Binder design against a RimJ/RimL family N-acetyltransferase from Cytophagales

What should a binder offer an arginine that stands in a loop beside a greasy patch? That residue is the most distinctive feature of the site studied here. The target is a protein N-acetyltransferase of the RimJ/RimL family, from Cytophagales; the sequence may be one domain of it. The binder is a 65-residue miniprotein. Everything said here about structure and binding is computed, and none of it has been measured.

Target sequence: MITLAPLRPEHVGHFYRWIRDPEVIEYSLSAFQTMTTEAQIDDWFARTLRDDSSLNLGVFRQGTNELLGYAGISGISRLNQSGEYFIFLGERACWGQGVGTEVTKQVLVLGFTQLHLNRIMLTVSEPNVGGVRAYEKAGFRVEGRLREACLRNGQFHDKLIMSVLKAEW

Starting design: MKSFEEEIEELKERLLGASSPIKRIKIYAEANYVVEERRGEGPLTRRERELAEAFYRAYLASLRQ

Modelled complex:
Amino acid sequence: MITLAPLRPEHVGHFYRWIRDPEVIEYSLSAFQTMTTEAQIDDWFARTLRDDSSLNLGVFRQGTNELLGYAGISGISRLNQSGEYFIFLGERACWGQGVGTEVTKQVLVLGFTQLHLNRIMLTVSEPNVGGVRAYEKAGFRVEGRLREACLRNGQFHDKLIMSVLKAEW
Amino acid sequence: MKSFEEEIEELKERLLGASSPIKRIKIYAEANYVVEERRGEGPLTRRERELAEAFYRAYLASLRQ
């Protein structure tokens, strides 16, 4: 249902639109919580395109050039053979259709088989029930809780720490 | 406008010069996208298949480094 491929300079315009949608932003990546101008988005996107220390790929609807979001693995430690999974799906029309689970599974394949990682972790705001369900379906398990680690809509919420090990995968 | 052959050969050159696994995975993902886009136009010719296979063999070899 989706294809992972590199982001290209022409894709930046999608992020201008997505950042302005409150429902898209609510439990999105921390970087997006503070970006409000096109100049800030341009700077972030240029850094993302050039970042060879993290795996980052565009999420495309299979058989099309329709960009749905981006995903990958950051914080890669060669010493510990570990990394942090991230995903951002800006197109609300694709939510609730298993896209998040499919992207997560494809990125785990890359991380375990091609980056040779042993552990891939993530954090997710507890109220993001859809995200938590998608990660569980992809094989992530809750391993901890960061008390009041995010502030959204004037309220503090816990973040869950979830992970998957290569042996479990 | 680049032909499929030019794109795959260019990707192979970039792959051979890539210094990190992350760069190689991005090049691999780009190649998959190019092949899928080309297949949407019809079956690959024999030459196109040979070039894609050569790229894939080079990628697999790079995983052993």

The arginine is the target's R8. Near it lie the target's P6 and A5, then a nonpolar surface of L55, L57, L110 and L115, with Q114 at one side. Beyond that, a loop carries the acidic pair D51 and D52. The binder meets this site mostly with its second helix. In the starting model, binder E30 forms a salt bridge with target R8, binder I25 sits against L55, L110, Q114 and L115, and binder K23 and K26 both pair with D52. From the third helix, binder Y59 hydrogen-bonds to Q114. This design is the first incumbent, and each variant is compared with the incumbent of its moment.

Take two neighbors in the middle of helix 2. What happens in the variant I25V/K26E, which trims one nonpolar side chain and reverses the charge of the next?

Result: the variant is superior by the score and becomes the incumbent. V25 keeps all four of I25's target neighbors: L55, L110, Q114 and L115. The larger shift is at position 26. K26 had bonded to the backbone of target D51 and paired with D52; E26 instead bonds to the backbone of N56 and lies against L57. Binder S19 and S20 now hydrogen-bond at D52, while K23 loses its salt bridge there. Perhaps E26 suits its new neighbors better than K26 suited the acidic loop, but the two changes came together and neither can be credited alone.

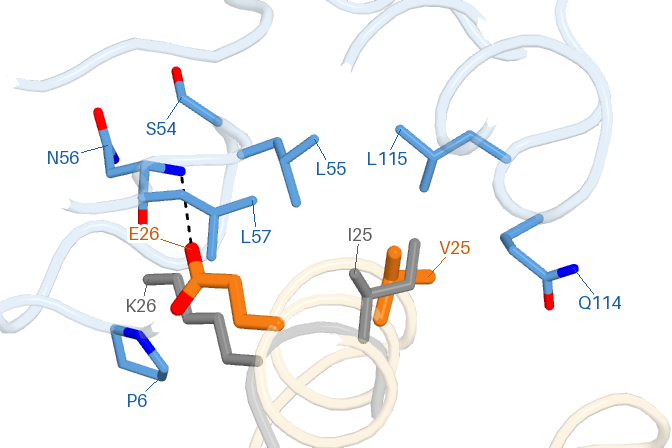
Binder changes K26E and I25V, with the old side chains in gray, the new ones in orange and target residues including L55, N56, L57 and L115 in blue. These views use one predicted model apiece and draw its polar contacts as dashes; the text counts only contacts that most of the models share.

Would it pay to restore the isoleucine while removing a positive charge from helix 1? The variant is R14N/V25I.

Result: it is disfavored by the calculation, and the incumbent stays. I25 touches the same four target residues as V25. R14 had sat near target R8, a residue of like charge, and N14 makes no lasting contact. Losing that repulsion ought, if anything, to help. Binder S20 also loses its hydrogen bond to the backbone of D52, but the contacts do not really explain the result.

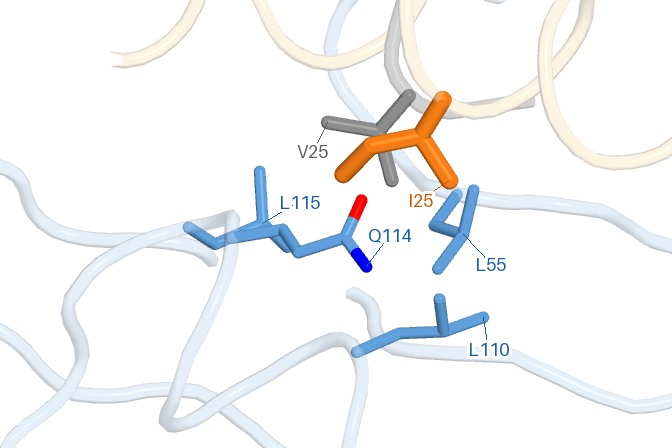
Binder change V25I beside target L55, L110, Q114 and L115.

Now put the lysine back at position 26, and alter a residue one helical stretch further along: E26K/Y33M. Is the incumbent's glutamate missed?

Result: the modelled interaction is about as strong as before, so the incumbent is kept. The binder shifts its pose. K26 returns to the D51 backbone and the D52 salt bridge, and also reaches L55. M33 lies against target T3 and A5, where Y33 had met only T3. Binder I22 gains D52, while S19 and S20 lose contacts with it. Gains and losses seem to balance, though the pair cannot show what either change does alone.

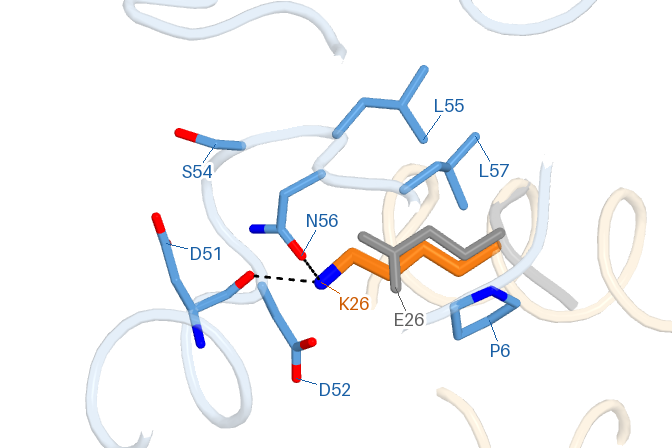
Binder change E26K near target D51, D52, L55, N56 and L57.

What if a small residue facing the nonpolar patch becomes a large aromatic, while its neighbor is shortened by one carbon? This is A29F/E30D.

Result: the variant is far inferior by the score, and the incumbent stays. The model no longer places the binder reliably, so there are no new contacts to read. Before the change, A29 lay against target L57, and E30 met P6 and held R8 by a salt bridge. Phenylalanine may be too bulky for the space, or aspartate too short to reach R8; the pair does not say which.

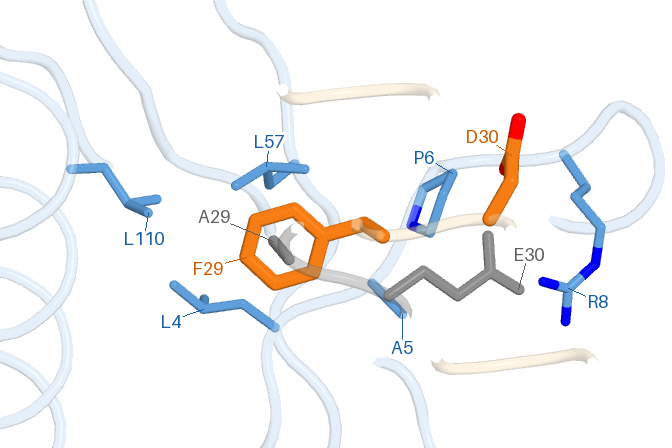
Binder changes A29F and E30D near target A5, P6, R8 and L57.

Suppose only position 29 grows, and the new side chain is aliphatic. What does A29L do?

Result: it is expected to make no real difference, and the incumbent remains. L29 keeps A29's contact with L57 and adds L110. Elsewhere, binder Y33 gains a hydrogen bond to target N65, but S19 loses its bond to D52 and K23 loses its bond to the backbone of L49. The extra nonpolar contact is probably offset by those losses.

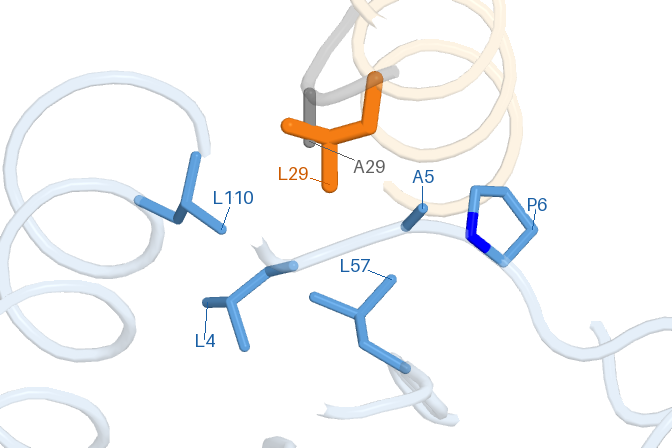
Binder change A29L beside target L57 and L110.

Can position 29 carry a charge if position 30 gives one up? The variant is A29E/E30M.

Result: it is strongly disfavored by the calculation, and the incumbent stays. Again the binder has no dependable placement. The incumbent has a nonpolar residue facing L57 and an acidic one facing R8, and this variant exchanges those characters. A charge against leucine and an unpaired arginine are both plausible costs, but their shares cannot be separated.

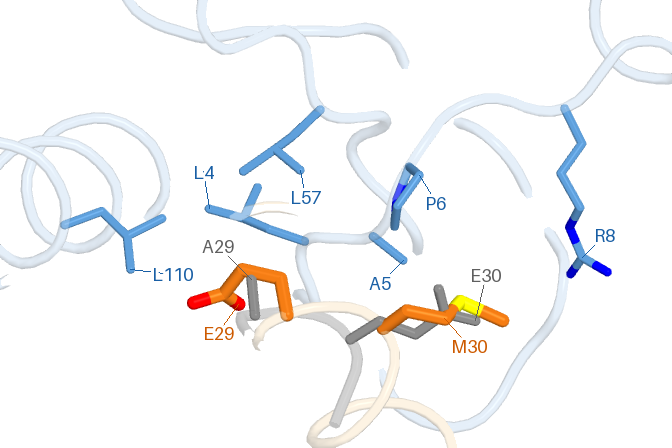
Binder changes A29E and E30M near target P6, R8, L57 and L110.

How much can one carbon matter? E26D keeps the charge at position 26 and shortens the side chain.

Result: it is expected to hurt badly, and the incumbent holds. With this single change, the modelled complex loses its trustworthy pose. E26 had bonded to the backbone of N56 and rested on L57. Since the charge is unchanged, length is the likely issue: aspartate may simply fall short of those contacts.

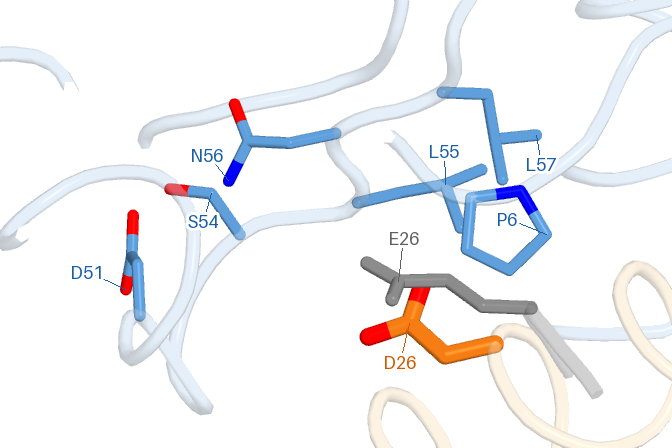
Binder change E26D near target L55, N56 and L57.

Further along helix 2, at the edge of the interface, does the sign of the charge matter? Consider E37R.

Result: the score hardly moves, so the incumbent stays. E37 made only slight contact with target G63, and R37 makes equally slight contact with N65. Binder Y33 gains a hydrogen bond to the backbone of T64. With so little contact before or after, the charge at this position probably has little to act on here.

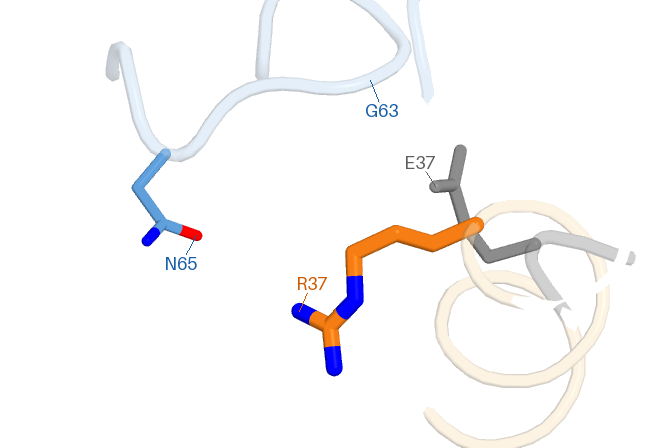
Binder change E37R near target G63 and N65.

Return to position 30 with the shorter acid, and this time enlarge the aromatic residue on helix 3. What follows from E30D/Y59W?

Result: the modelled interaction gets much weaker, and the incumbent is retained. No reliable pose survives. E30 had its salt bridge with target R8, and Y59 both touched Q114 and hydrogen-bonded to it. Aspartate may be too short to keep hold of R8, yet tryptophan's part is unknown. E30D has now appeared in two variants, each time with a companion.

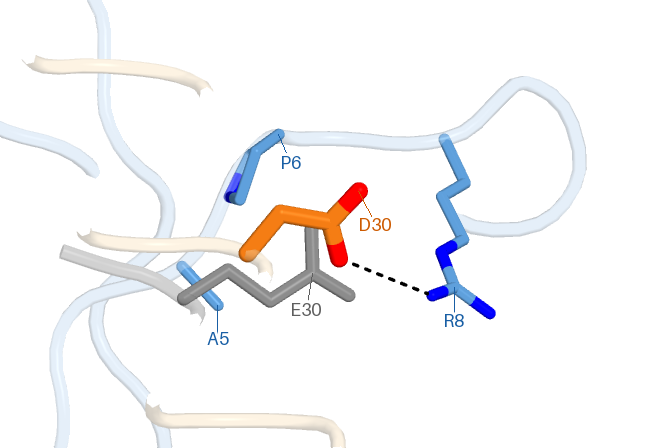
Binder change E30D near target A5, P6 and R8.

Would a larger aromatic at position 33 grip the target's first strand more firmly? The variant is Y33W.

Result: by the score it is level with the incumbent, which stays. W33 keeps the contact with T3 and adds a hydrogen bond to it. Binder E26 also reaches L55 and N56, and Y28 bonds to Q114. These gains bring no predicted advantage, and the contacts do not show why.

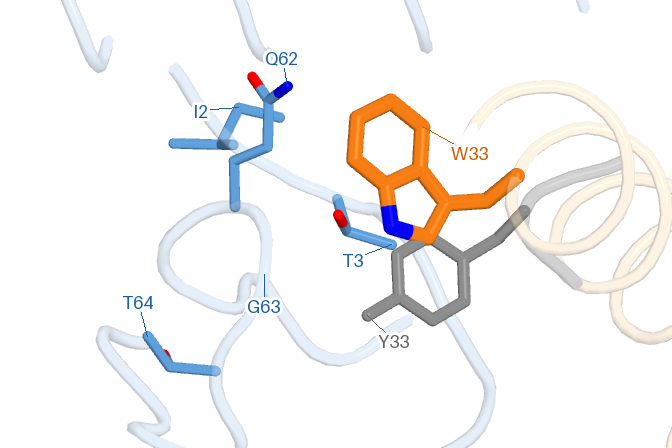
Binder change Y33W near target T3, Q62, G63 and T64.

Then try the opposite: remove nearly the whole side chain. What does Y33A do?

Result: it is favored by the calculation and becomes the incumbent. A33 still rests against T3, the same target residue that Y33 touched. A likely reading is that the tyrosine's bulk was earning little here, so that a small residue serves the spot at least as well.

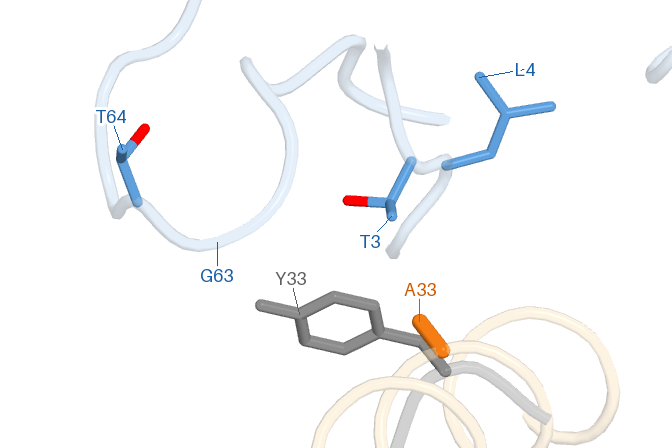
Binder change Y33A near target T3, L4, G63 and T64.

With acidic D52 so close, might a longer positive side chain do well at position 26? The variant is E26R.

Result: the modelled interaction gets weaker, and the incumbent stays. R26 does find partners: the backbones of D51 and S54, and a salt bridge with D52. In exchange, the contacts with N56 and L57 vanish, and binder S19, S20 and K23 lose hydrogen bonds to the D52 and L49 region. Opposite charges do attract, but here that attraction seems not to cover what is given up.

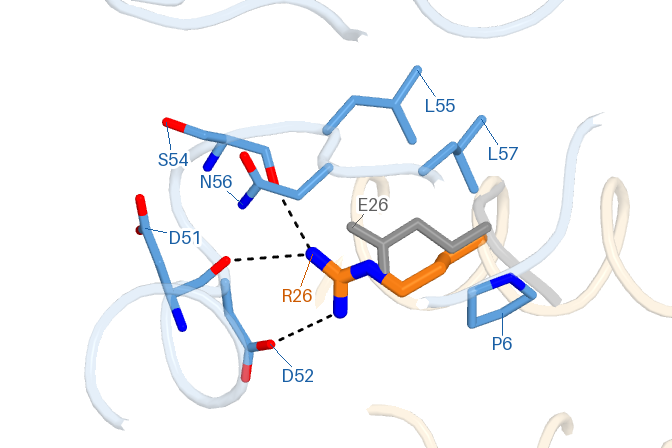
Binder change E26R near target D51, D52, S54, N56 and L57.

Could the edge position prefer a flexible, uncharged side chain? Look at E37M.

Result: it is neither better nor worse by the score, so the incumbent remains. M37 rests more fully on target G63 than E37 did. Glycine has no side chain to pack against, which may be why the added contact counts for little.

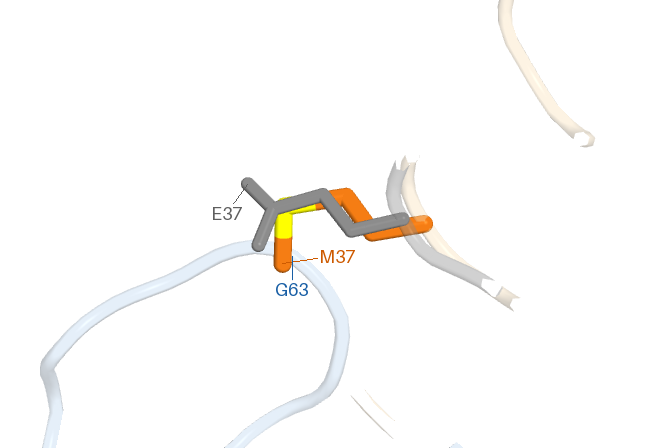
Binder change E37M near target G63.

Two further residues, one at the start of helix 2 and one near its far end, both become aliphatic: P21L/E36V. Does the helix gain from this?

Result: the variant is expected to help, and it is the new incumbent. P21 had made only passing contact with target R78, while L21 lies against L115. E36 had no lasting contact, and V36 now meets T3 and Q62. Nearby, E37 gains contact with Q62 and a hydrogen bond to the backbone of G63, and E26 adds L55. The hydrogen bonds from S19 and S20 to D52 are lost. New nonpolar contact at both ends is a reasonable explanation, though the two changes are not separated.

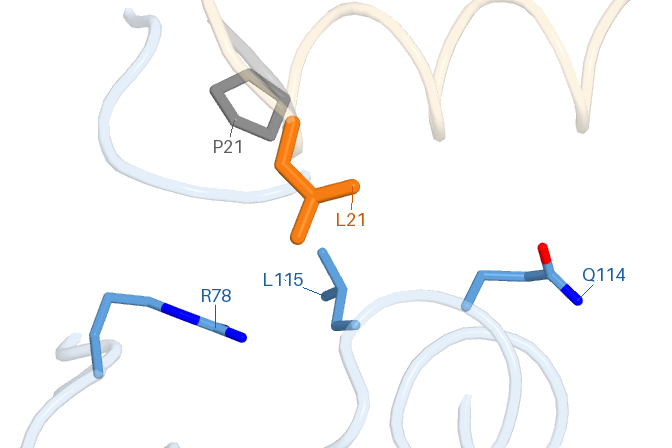
Binder change P21L near target R78, Q114 and L115.

The incumbent has changed, so an earlier question can be asked again. Is E26R any better in this setting?

Result: it is inferior by the score once more, and the incumbent stays. R26 bonds to the backbones of D51 and S54, pairs with D52 and touches P6. It gives up L55, L57 and the N56 backbone. Binder K23 gains a salt bridge with D52 but loses its bond to the D51 backbone, while I22 loses L55 and V25 loses L110. The added charge pairing again appears not to repay the lost contacts.

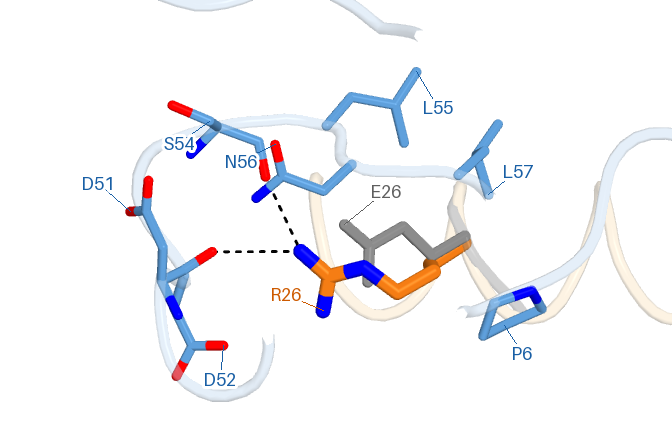
Binder change E26R near target P6, D51, D52, L55 and L57.

E37 also has new contacts in this incumbent. What happens with E37M/A54E, the second change lying on helix 3?

Result: the calculation disfavors it, and the incumbent is kept. M37 touches G63 and T64, but loses Q62 and the hydrogen bond to the G63 backbone. Position 54 has no lasting target contact with either residue. Methionine cannot replace a charged side chain's hydrogen bond, which may be the cost, though A54E cannot be ruled out as a contributor.

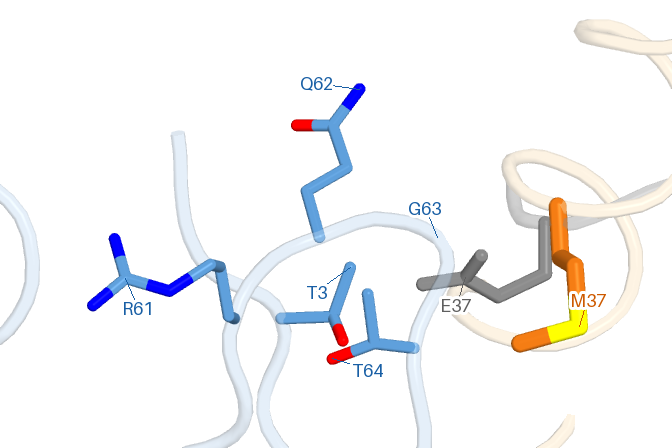
Binder change E37M near target Q62, G63 and T64.

Can broad aromatic contact stand in for the salt bridge at position 30? The variant is E30F/A33S.

Result: the modelled interaction gets weaker, and the incumbent stays. F30 covers T3, A5 and P6, but the salt bridge with target R8 is gone. S33 keeps T3 and adds a hydrogen bond to the backbone of L4. Losing the charge that answers R8 is the likelier cost, but the two changes came as a pair.

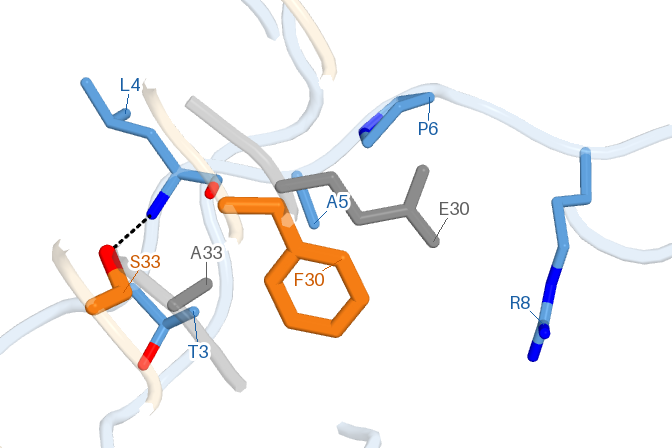
Binder changes E30F and A33S near target T3, L4, A5, P6 and R8.

One more question for position 29, now with a branched side chain of middling size: does A29V fit?

Result: it is expected to hurt, and the incumbent stands. V29 keeps L57 and L110 and adds L4. Its neighbors pay for this: V25 loses L55 and L110, and E30 loses A5. The extra bulk may disturb residues that were already well placed.

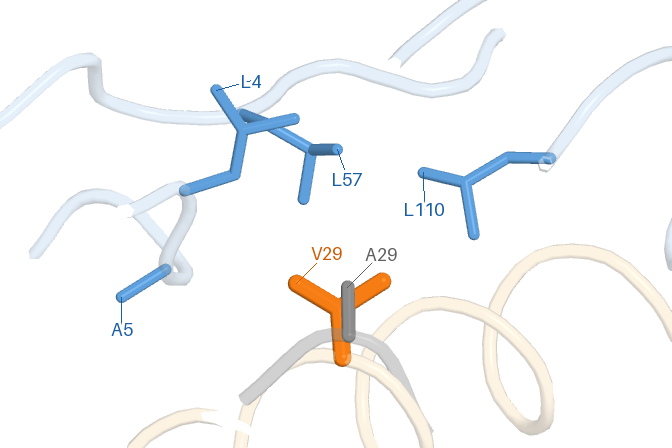
Binder change A29V near target L4, A5, L57 and L110.

The best design overall is therefore the P21L/E36V variant, which also carries I25V, K26E and Y33A. By the score it is far superior to the starting design, and its modelled interface is confident.

Final design: MKSFEEEIEELKERLLGASSLIKRVEIYAEANAVVVERRGEGPLTRRERELAEAFYRAYLASLRQ

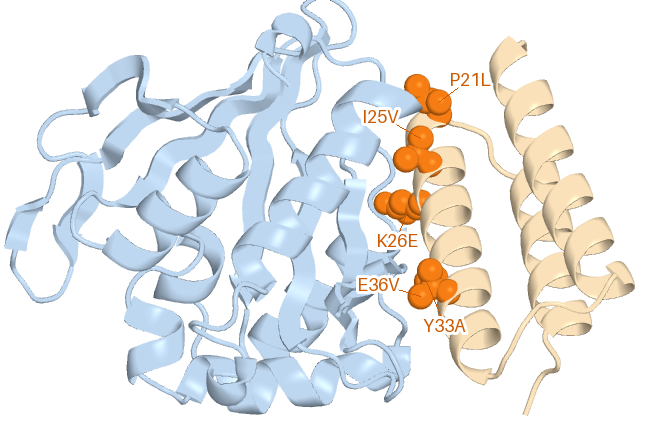
The whole final complex, with the target in pale blue, the binder in pale orange and the side chains that differ from the start as orange spheres.

What, then, do the predictions favor in a binder for this target? One face of helix 2 carries most of the interface. Position 30 should keep a glutamate for target R8. Aspartate, methionine and phenylalanine all fared worse there, though always alongside another change. Position 26 favors glutamate, which reaches the N56 backbone and the L55 and L57 surface. Aspartate alone was far worse and arginine alone was worse twice, while lysine, paired with Y33M, came out level.

Position 25 needs a nonpolar side chain against L55, L110, Q114 and L115. Valine is in the best design, but its edge over isoleucine was never isolated. Position 29 suits a small alanine beside L57 and L110: leucine was neutral, valine worse, and phenylalanine and glutamate failed only in pairs. Position 33 also favors alanine against T3, with the larger tryptophan bringing no gain over tyrosine.

At the ends of the helix, leucine at 21 and valine at 36 are favored together, meeting L115 on one side and T3 and Q62 on the other. Position 37 tolerated changes until E37 gained its contacts with Q62 and G63; after that, glutamate looks worth keeping, with some doubt. Y59 holds Q114, and its one replacement was tested only beside E30D. I22, K23 and Y28 were never varied, so their contacts with the D51 to L55 stretch, I76, L110 and Q114 are best left alone.

The main things to avoid are shortening the acid at 26, giving up the negative charge at 30, and placing bulk or charge at 29. A new salt bridge with D52 is also a poor bargain, by these predictions, if it costs position 26 its hold on N56 and L57.